Q: The target is a DUF2218 domain-containing protein from Pseudomonadaceae.

Target sequence: MLTTYATLDTSEAHRLIKRLCAHWSHKLTVEAEDGLGRIDFGESRCLLTADTERLHIKLDCPDEAASGRMQQVVFDHLKRMAKAELAEPLWSSSNVE

Starting nanobody: QVQLVETGGGLVQPGGSLKLSCAASGSTSRIVLVGWYRQAPGKQRELVATMFRSGRAISEDSVKGRFTISRDNAKNTVYLQMNSLKPEDTAVYYCNAVIRSNDRFDYWGQGTQVTVSS

A model of the two together, with the target as the first chain:
């Protein structure tokens, strides 16, 4: 299991979590609460938390290839849903922002 | 920050029960969910149950109907009630707290060993 973290600078974090969760809610197991989302992609899992100026993302994936694919999938969807432009994040194995 | 201490592990026969505790201390008001994970020897760590801040509780499919997560907010403690234990439930059980913070996404406890053996 490979875990990676990213932080995106955005004031839209709550809205983005809701939109991302809604996107997959009928196809995948999704759990959403205010400022918190969990999306199960089978062997991979995405957890998102909202802060006032940031969106925090944790990805658990089975290997490096899956991790790279899921990082891109998650960011691409967020980028399309955001009203303001999102800078591409730095993904890290470190549990520090 | 947050410190997590798991207790309640031990040796139990198949069909038996155990109740694990995850006591949280520190900046506990920032916790938005607590998960119980397990890792058996040679296997990947897997999520078995989640307690959301709202009080919503989920047991994952591998343990659904046998494990129940609950909490006591006054004690800042989350529990895992494990019933109908099987040898394949043998693992180190960890609690994980996800927090709302700029410093760190989550915290792990040290783990507690559960051994199910005849």

All structures and binding effects here come from computation rather than measurement.

What does the binder replacement I58R do?

A: I58, in CDR2, rests against target E31. Predicted binding is improved, and I58R enters the baseline. Arginine forms a salt bridge with E31, which probably outweighs sitting near the positive target R38. Binder S54 also gains a backbone hydrogen bond to target E33, and binder E60 a salt bridge to target R45.

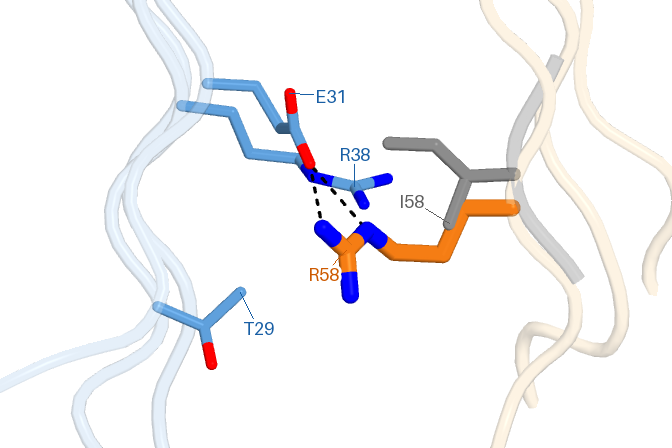
I58R beside target T29, E31 and R38, with the old side chain gray, the new one orange and target residues blue. Throughout, dashed lines are the polar contacts of just the one model drawn; the text counts only contacts that most of the models share.

Q: What about N102R, in CDR3?

A: N102 hydrogen-bonds to target H56. Predicted binding is essentially unchanged, so the baseline stays. Arginine gives up that bond and lies near the like-charged target R54, apparently at little net cost.

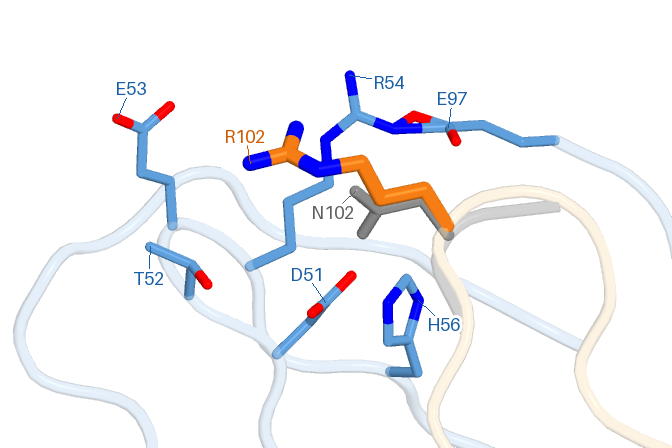
N102R with target D51, R54, H56 and E97.

Q: How does L33Q+R53L+R104Q+F105P fare?

A: In CDR1, L33 touches target L36. R53 in CDR2 grazes target E33, and R104 in CDR3 grazes target N95 and V96. Binder F105 nestles among target Y5, L47, T49, H56, I57 and K58, with a backbone hydrogen bond to N95. The set comes out far behind in the prediction and is dropped. No reliable bound arrangement emerges. Losing the phenyl ring is a plausible cause, but this trial cannot separate the replacements.

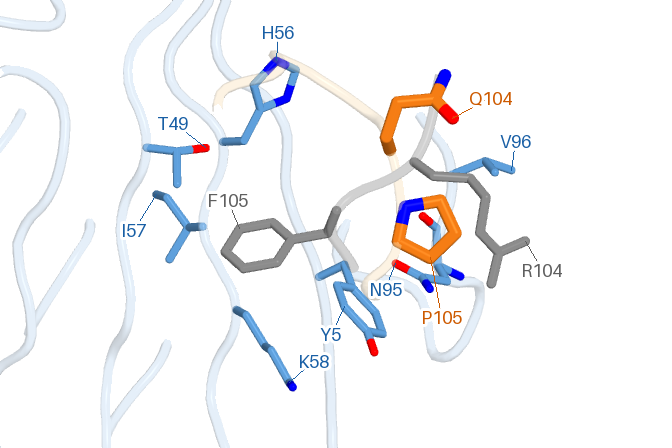
R104Q+F105P overlaid on the earlier pose, with target Y5, H56, K58 and N95.

Q: And R58D?

A: Binder R58 pairs with target E31 while lying near target R38. Reversing its charge is predicted to weaken binding greatly, so arginine stays. Aspartate bridges to R38 instead, which suggests that the partner matters: a long, positive side chain reaching E31 seems to suit this spot better than a short acid.

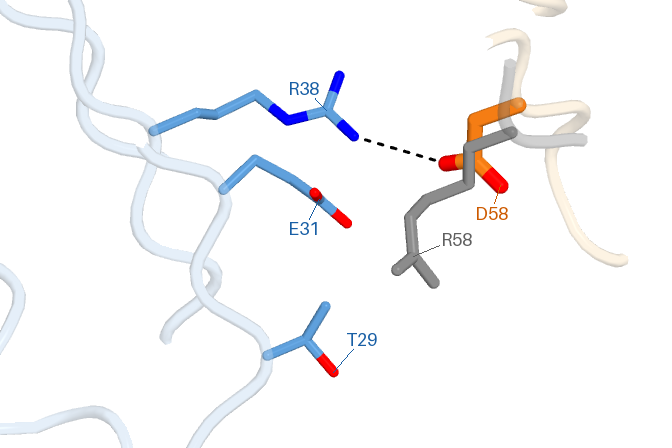
R58D with target T29, E31 and R38.

Q: What happens with S101G, in CDR3?

A: S101 makes a backbone hydrogen bond to target H56. The replacement is computed to be favorable and joins the baseline. Glycine keeps the same bond, so the contacts do not explain the gain. Its backbone freedom may help the loop settle.

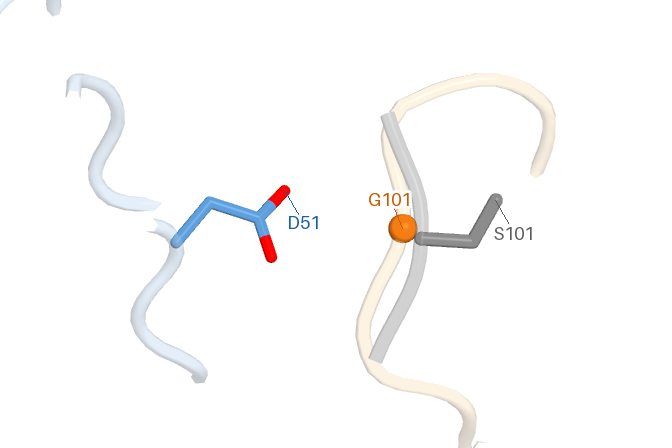
S101G beside target D51.

Q: What does V98I do in the same loop?

A: V98 lies against target L47. Isoleucine is expected to reduce affinity sharply, and the baseline keeps valine. The L47 contact persists, while binder R104 loses touch with target V96. The extra methyl group might disturb the surrounding loop, but the contacts give no clear reason for so large a drop.

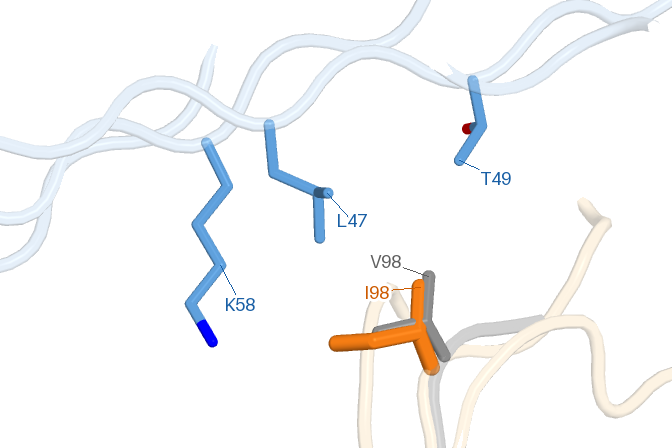
V98I with target L47, T49 and K58.

Q: How does N102R behave with G101 next door?

A: N102 now only brushes target D51, R54, H56 and E97. The prediction is again about level, and the baseline stands. Arginine leans against target R54, where added contact may offset charge repulsion. The contact between binder R104 and target V96 disappears here too, so that loss alone is unlikely to explain the V98I result.

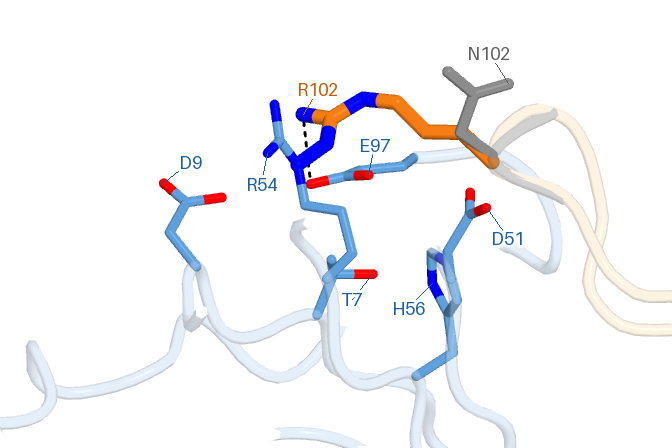
N102R among target D51, R54, H56 and E97.

Q: What about F105W?

A: Binder F105 occupies the patch formed by target Y5, L47, T49, H56, I57 and K58. Predicted binding is reduced, so phenylalanine stays. Tryptophan keeps most of these neighbors and hydrogen-bonds to H56, but leaves L47. Binder Y37 gains hydrogen bonds to target K58 and D60, while binder L33 loses target L36 and binder D106 loses a bond to target N95. The larger ring probably shifts the whole fit.

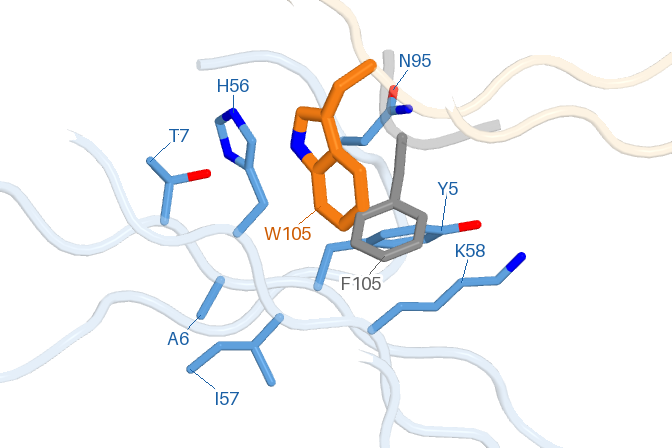
F105W with target Y5, H56, I57, K58 and N95.

Q: And F105N?

A: This replaces the ring spanning that same patch with a small amide. It is computed to be strongly unfavorable and is not kept. Asparagine only skims target Y5, and binder Q44 and R104 lose contacts too. It is probably too small and polar to cover this surface.

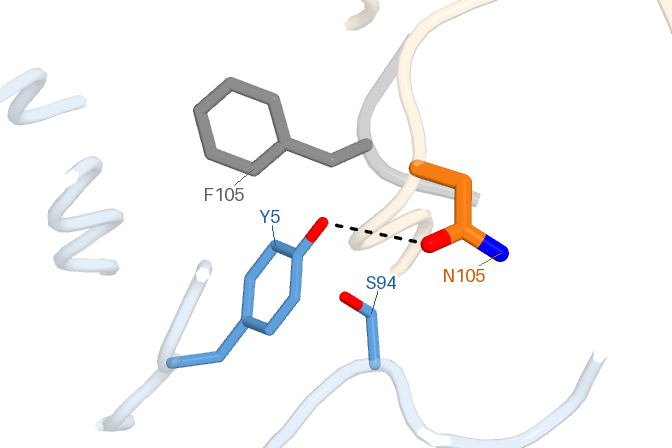
F105N near target Y5 and S94, with the old binder overlaid on the new pose.

Q: What does F105Y do?

A: It adds a hydroxyl to the ring, whose neighbors include target L47, T49 and I57. The variant falls far behind the baseline in the prediction and is set aside. Tyrosine still touches target Y5, L47, H56 and K58 and hydrogen-bonds to the L47 backbone, but loses T49 and I57. Accommodating the hydroxyl may displace the ring.

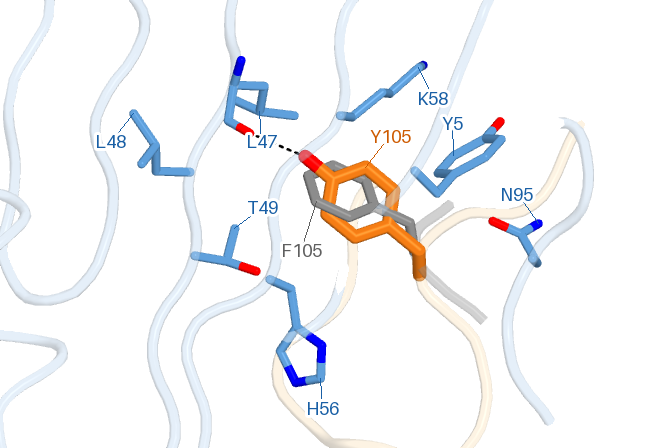
F105Y with target Y5, L47, T49, H56 and K58.

Q: How about L33M, in CDR1?

A: L33 sits against target L36. Predicted binding is about the same, and leucine stays. Methionine reaches target L47 as well as L36, so either hydrophobic side chain seems adequate.

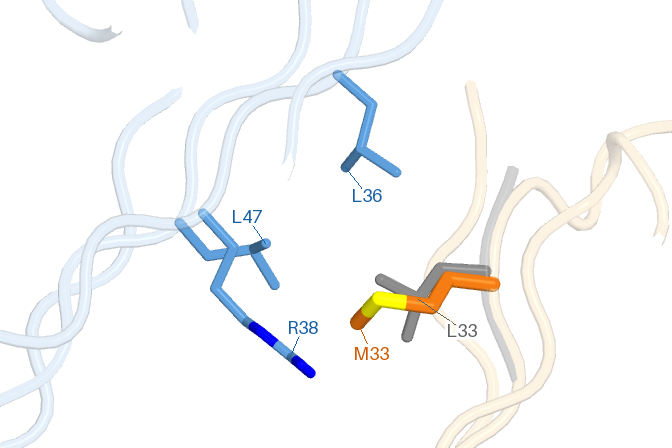
L33M with target L36, R38 and L47.

Q: And D103T, in CDR3?

A: D103 shares a backbone-to-backbone hydrogen bond with target E97. The replacement is computed to be neutral and is not carried forward. Threonine rests against E97 instead, perhaps trading one modest interaction for another.

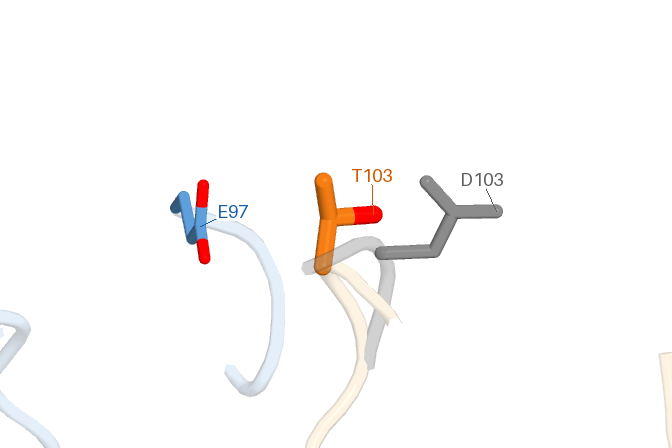
D103T beside target E97.

Q: What comes of V32L+V98I+N102R+D103L?

A: V32, in CDR1, lightly contacts target L36 and T49. In CDR3, V98 touches target L47, N102 brushes the area around target R54, and D103 bonds to the backbone of target E97. The combination is expected to enhance affinity and becomes the baseline.

Binder L32 now presses against target T49, and I98 retains target L47. Backbone hydrogen bonds link R102 to target D51, R54 and H56, and L103 to target N95. Binder F105 exchanges target L47 and T49 for closer contact with N95, and binder D106 gains a hydrogen bond to target Y5. Since V98I alone is strongly unfavorable in the prediction and N102R neutral, the loop probably rearranges as a unit. No single replacement can take the credit.

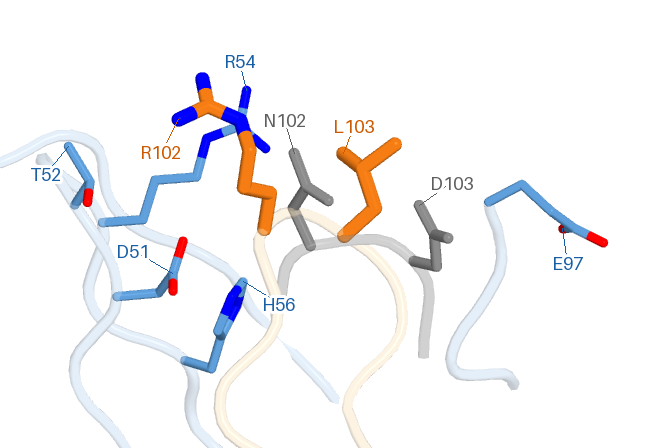
N102R+D103L with target D51, R54, H56 and E97.

Q: What does D106E do, further along CDR3?

A: D106 forms a salt bridge with target K58 and hydrogen bonds with target Y5 and N95. Predicted binding is effectively unchanged, so aspartate remains. Glutamate preserves those links, suggesting that either length of acid fits.

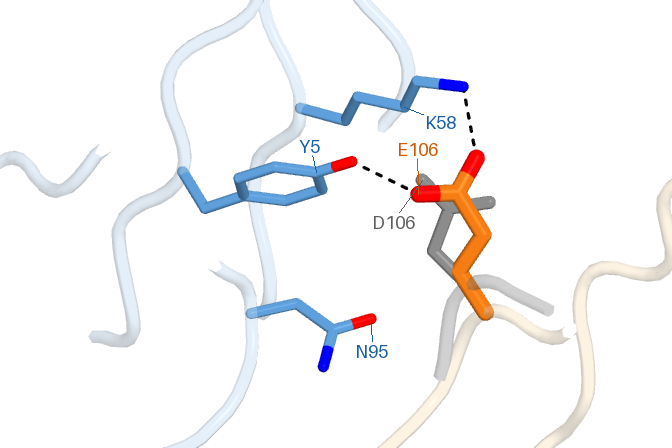
D106E with target Y5, K58 and N95.

Q: How does I98G+R100Y+R104H+F105Y fare?

A: Within CDR3, I98 touches target L47, R100 lies against target D51, R104 grazes target N95, and F105 contacts target Y5, H56, K58 and N95. Together the replacements are predicted to weaken binding severely, and the baseline holds. The binder cannot be placed with confidence, so new contacts are unknown. The earlier F105Y trial makes tyrosine a suspect, though removing the side chain at 98 could also contribute.

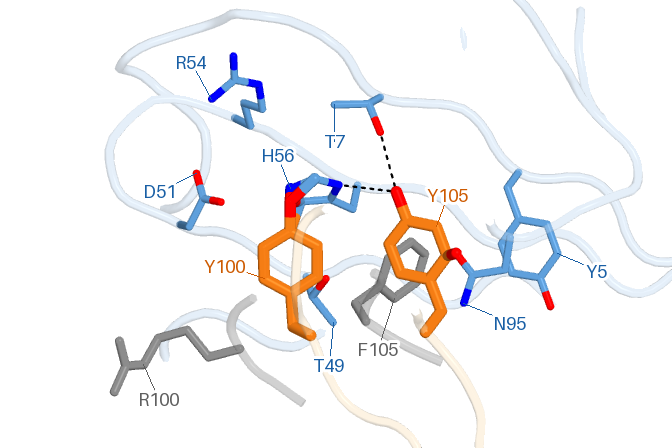
R100Y+F105Y with target Y5, D51, R54, H56 and N95.

Q: What about F105V?

A: The baseline ring lies against target Y5, H56, K58 and N95. With valine, predicted binding is greatly reduced, and it is not adopted. Valine scarcely reaches N95, binder L103 moves onto target L47, H56 and I57, and binder G101 loses its bond to H56. Hydrophobicity without the ring's size and flat shape appears insufficient.

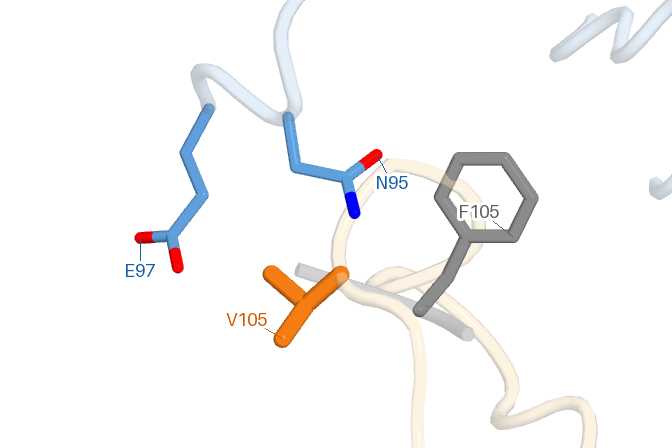
F105V near target N95 and E97, with the old binder overlaid on the new pose.

Q: And F105E?

A: This puts an acid in place of the ring beside target Y5, H56 and K58. It is computed to be highly unfavorable, so phenylalanine remains. Glutamate finds no stable contact, even with the positive K58. Binder L103 again shifts into the patch, while framework Q44 and L47 lose target M1 and R45, respectively. The cost of burying a charge probably keeps glutamate out.

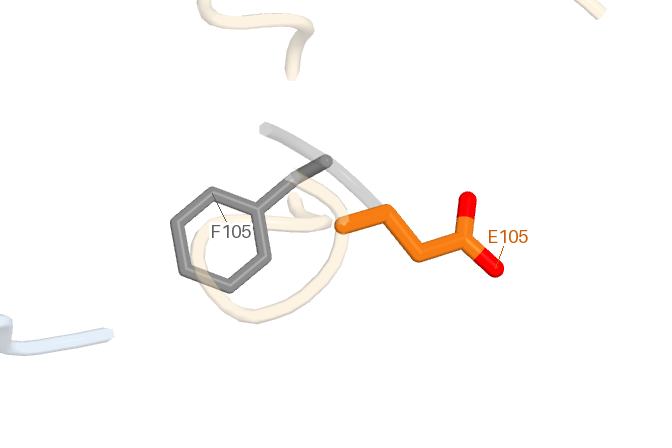
F105E, with the old binder overlaid on the new pose.

Q: Which design is best overall?

A: The baseline carrying V32L+I58R+V98I+S101G+N102R+D103L comes out far ahead of the start in the prediction, with a confidently modelled interface.

Its sequence: QVQLVETGGGLVQPGGSLKLSCAASGSTSRILLVGWYRQAPGKQRELVATMFRSGRARSEDSVKGRFTISRDNAKNTVYLQMNSLKPEDTAVYYCNAIIRGRLRFDYWGQGTQVTVSS

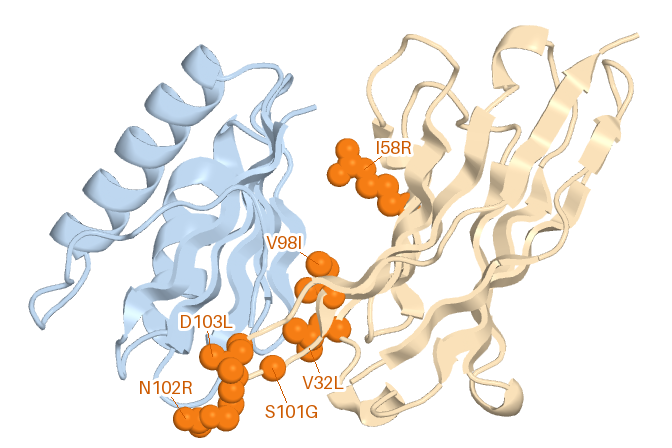
The final complex, with the target pale blue, the binder pale orange and side chains that differ from the start as orange spheres.

Q: What does this target want from a binder?

A: The predictions most clearly favor phenylalanine at binder 105, against target Y5, H56, K58 and N95. Around it they favor glycine at 101 and accept either acid at 106, paired with target K58. Binder L32, I98, R102 and L103 are favored as a set, combining hydrophobic contact at target T49 and L47 with backbone hydrogen bonds along CDR3. In CDR2, they favor arginine at 58, which reaches target E31 and D40 in the final model. Binder F52, S54 and R56 also engage target E31 or E33, though no trial tests them. Leucine or methionine serves at binder 33, against target L36.

The predictions argue against aspartate at binder 58, isoleucine at 98 without its accompanying replacements, and every alternative tried at 105, even the other aromatic rings. A new hydrogen bond or salt bridge does not by itself mean better predicted binding, especially when an existing fit is lost to make it.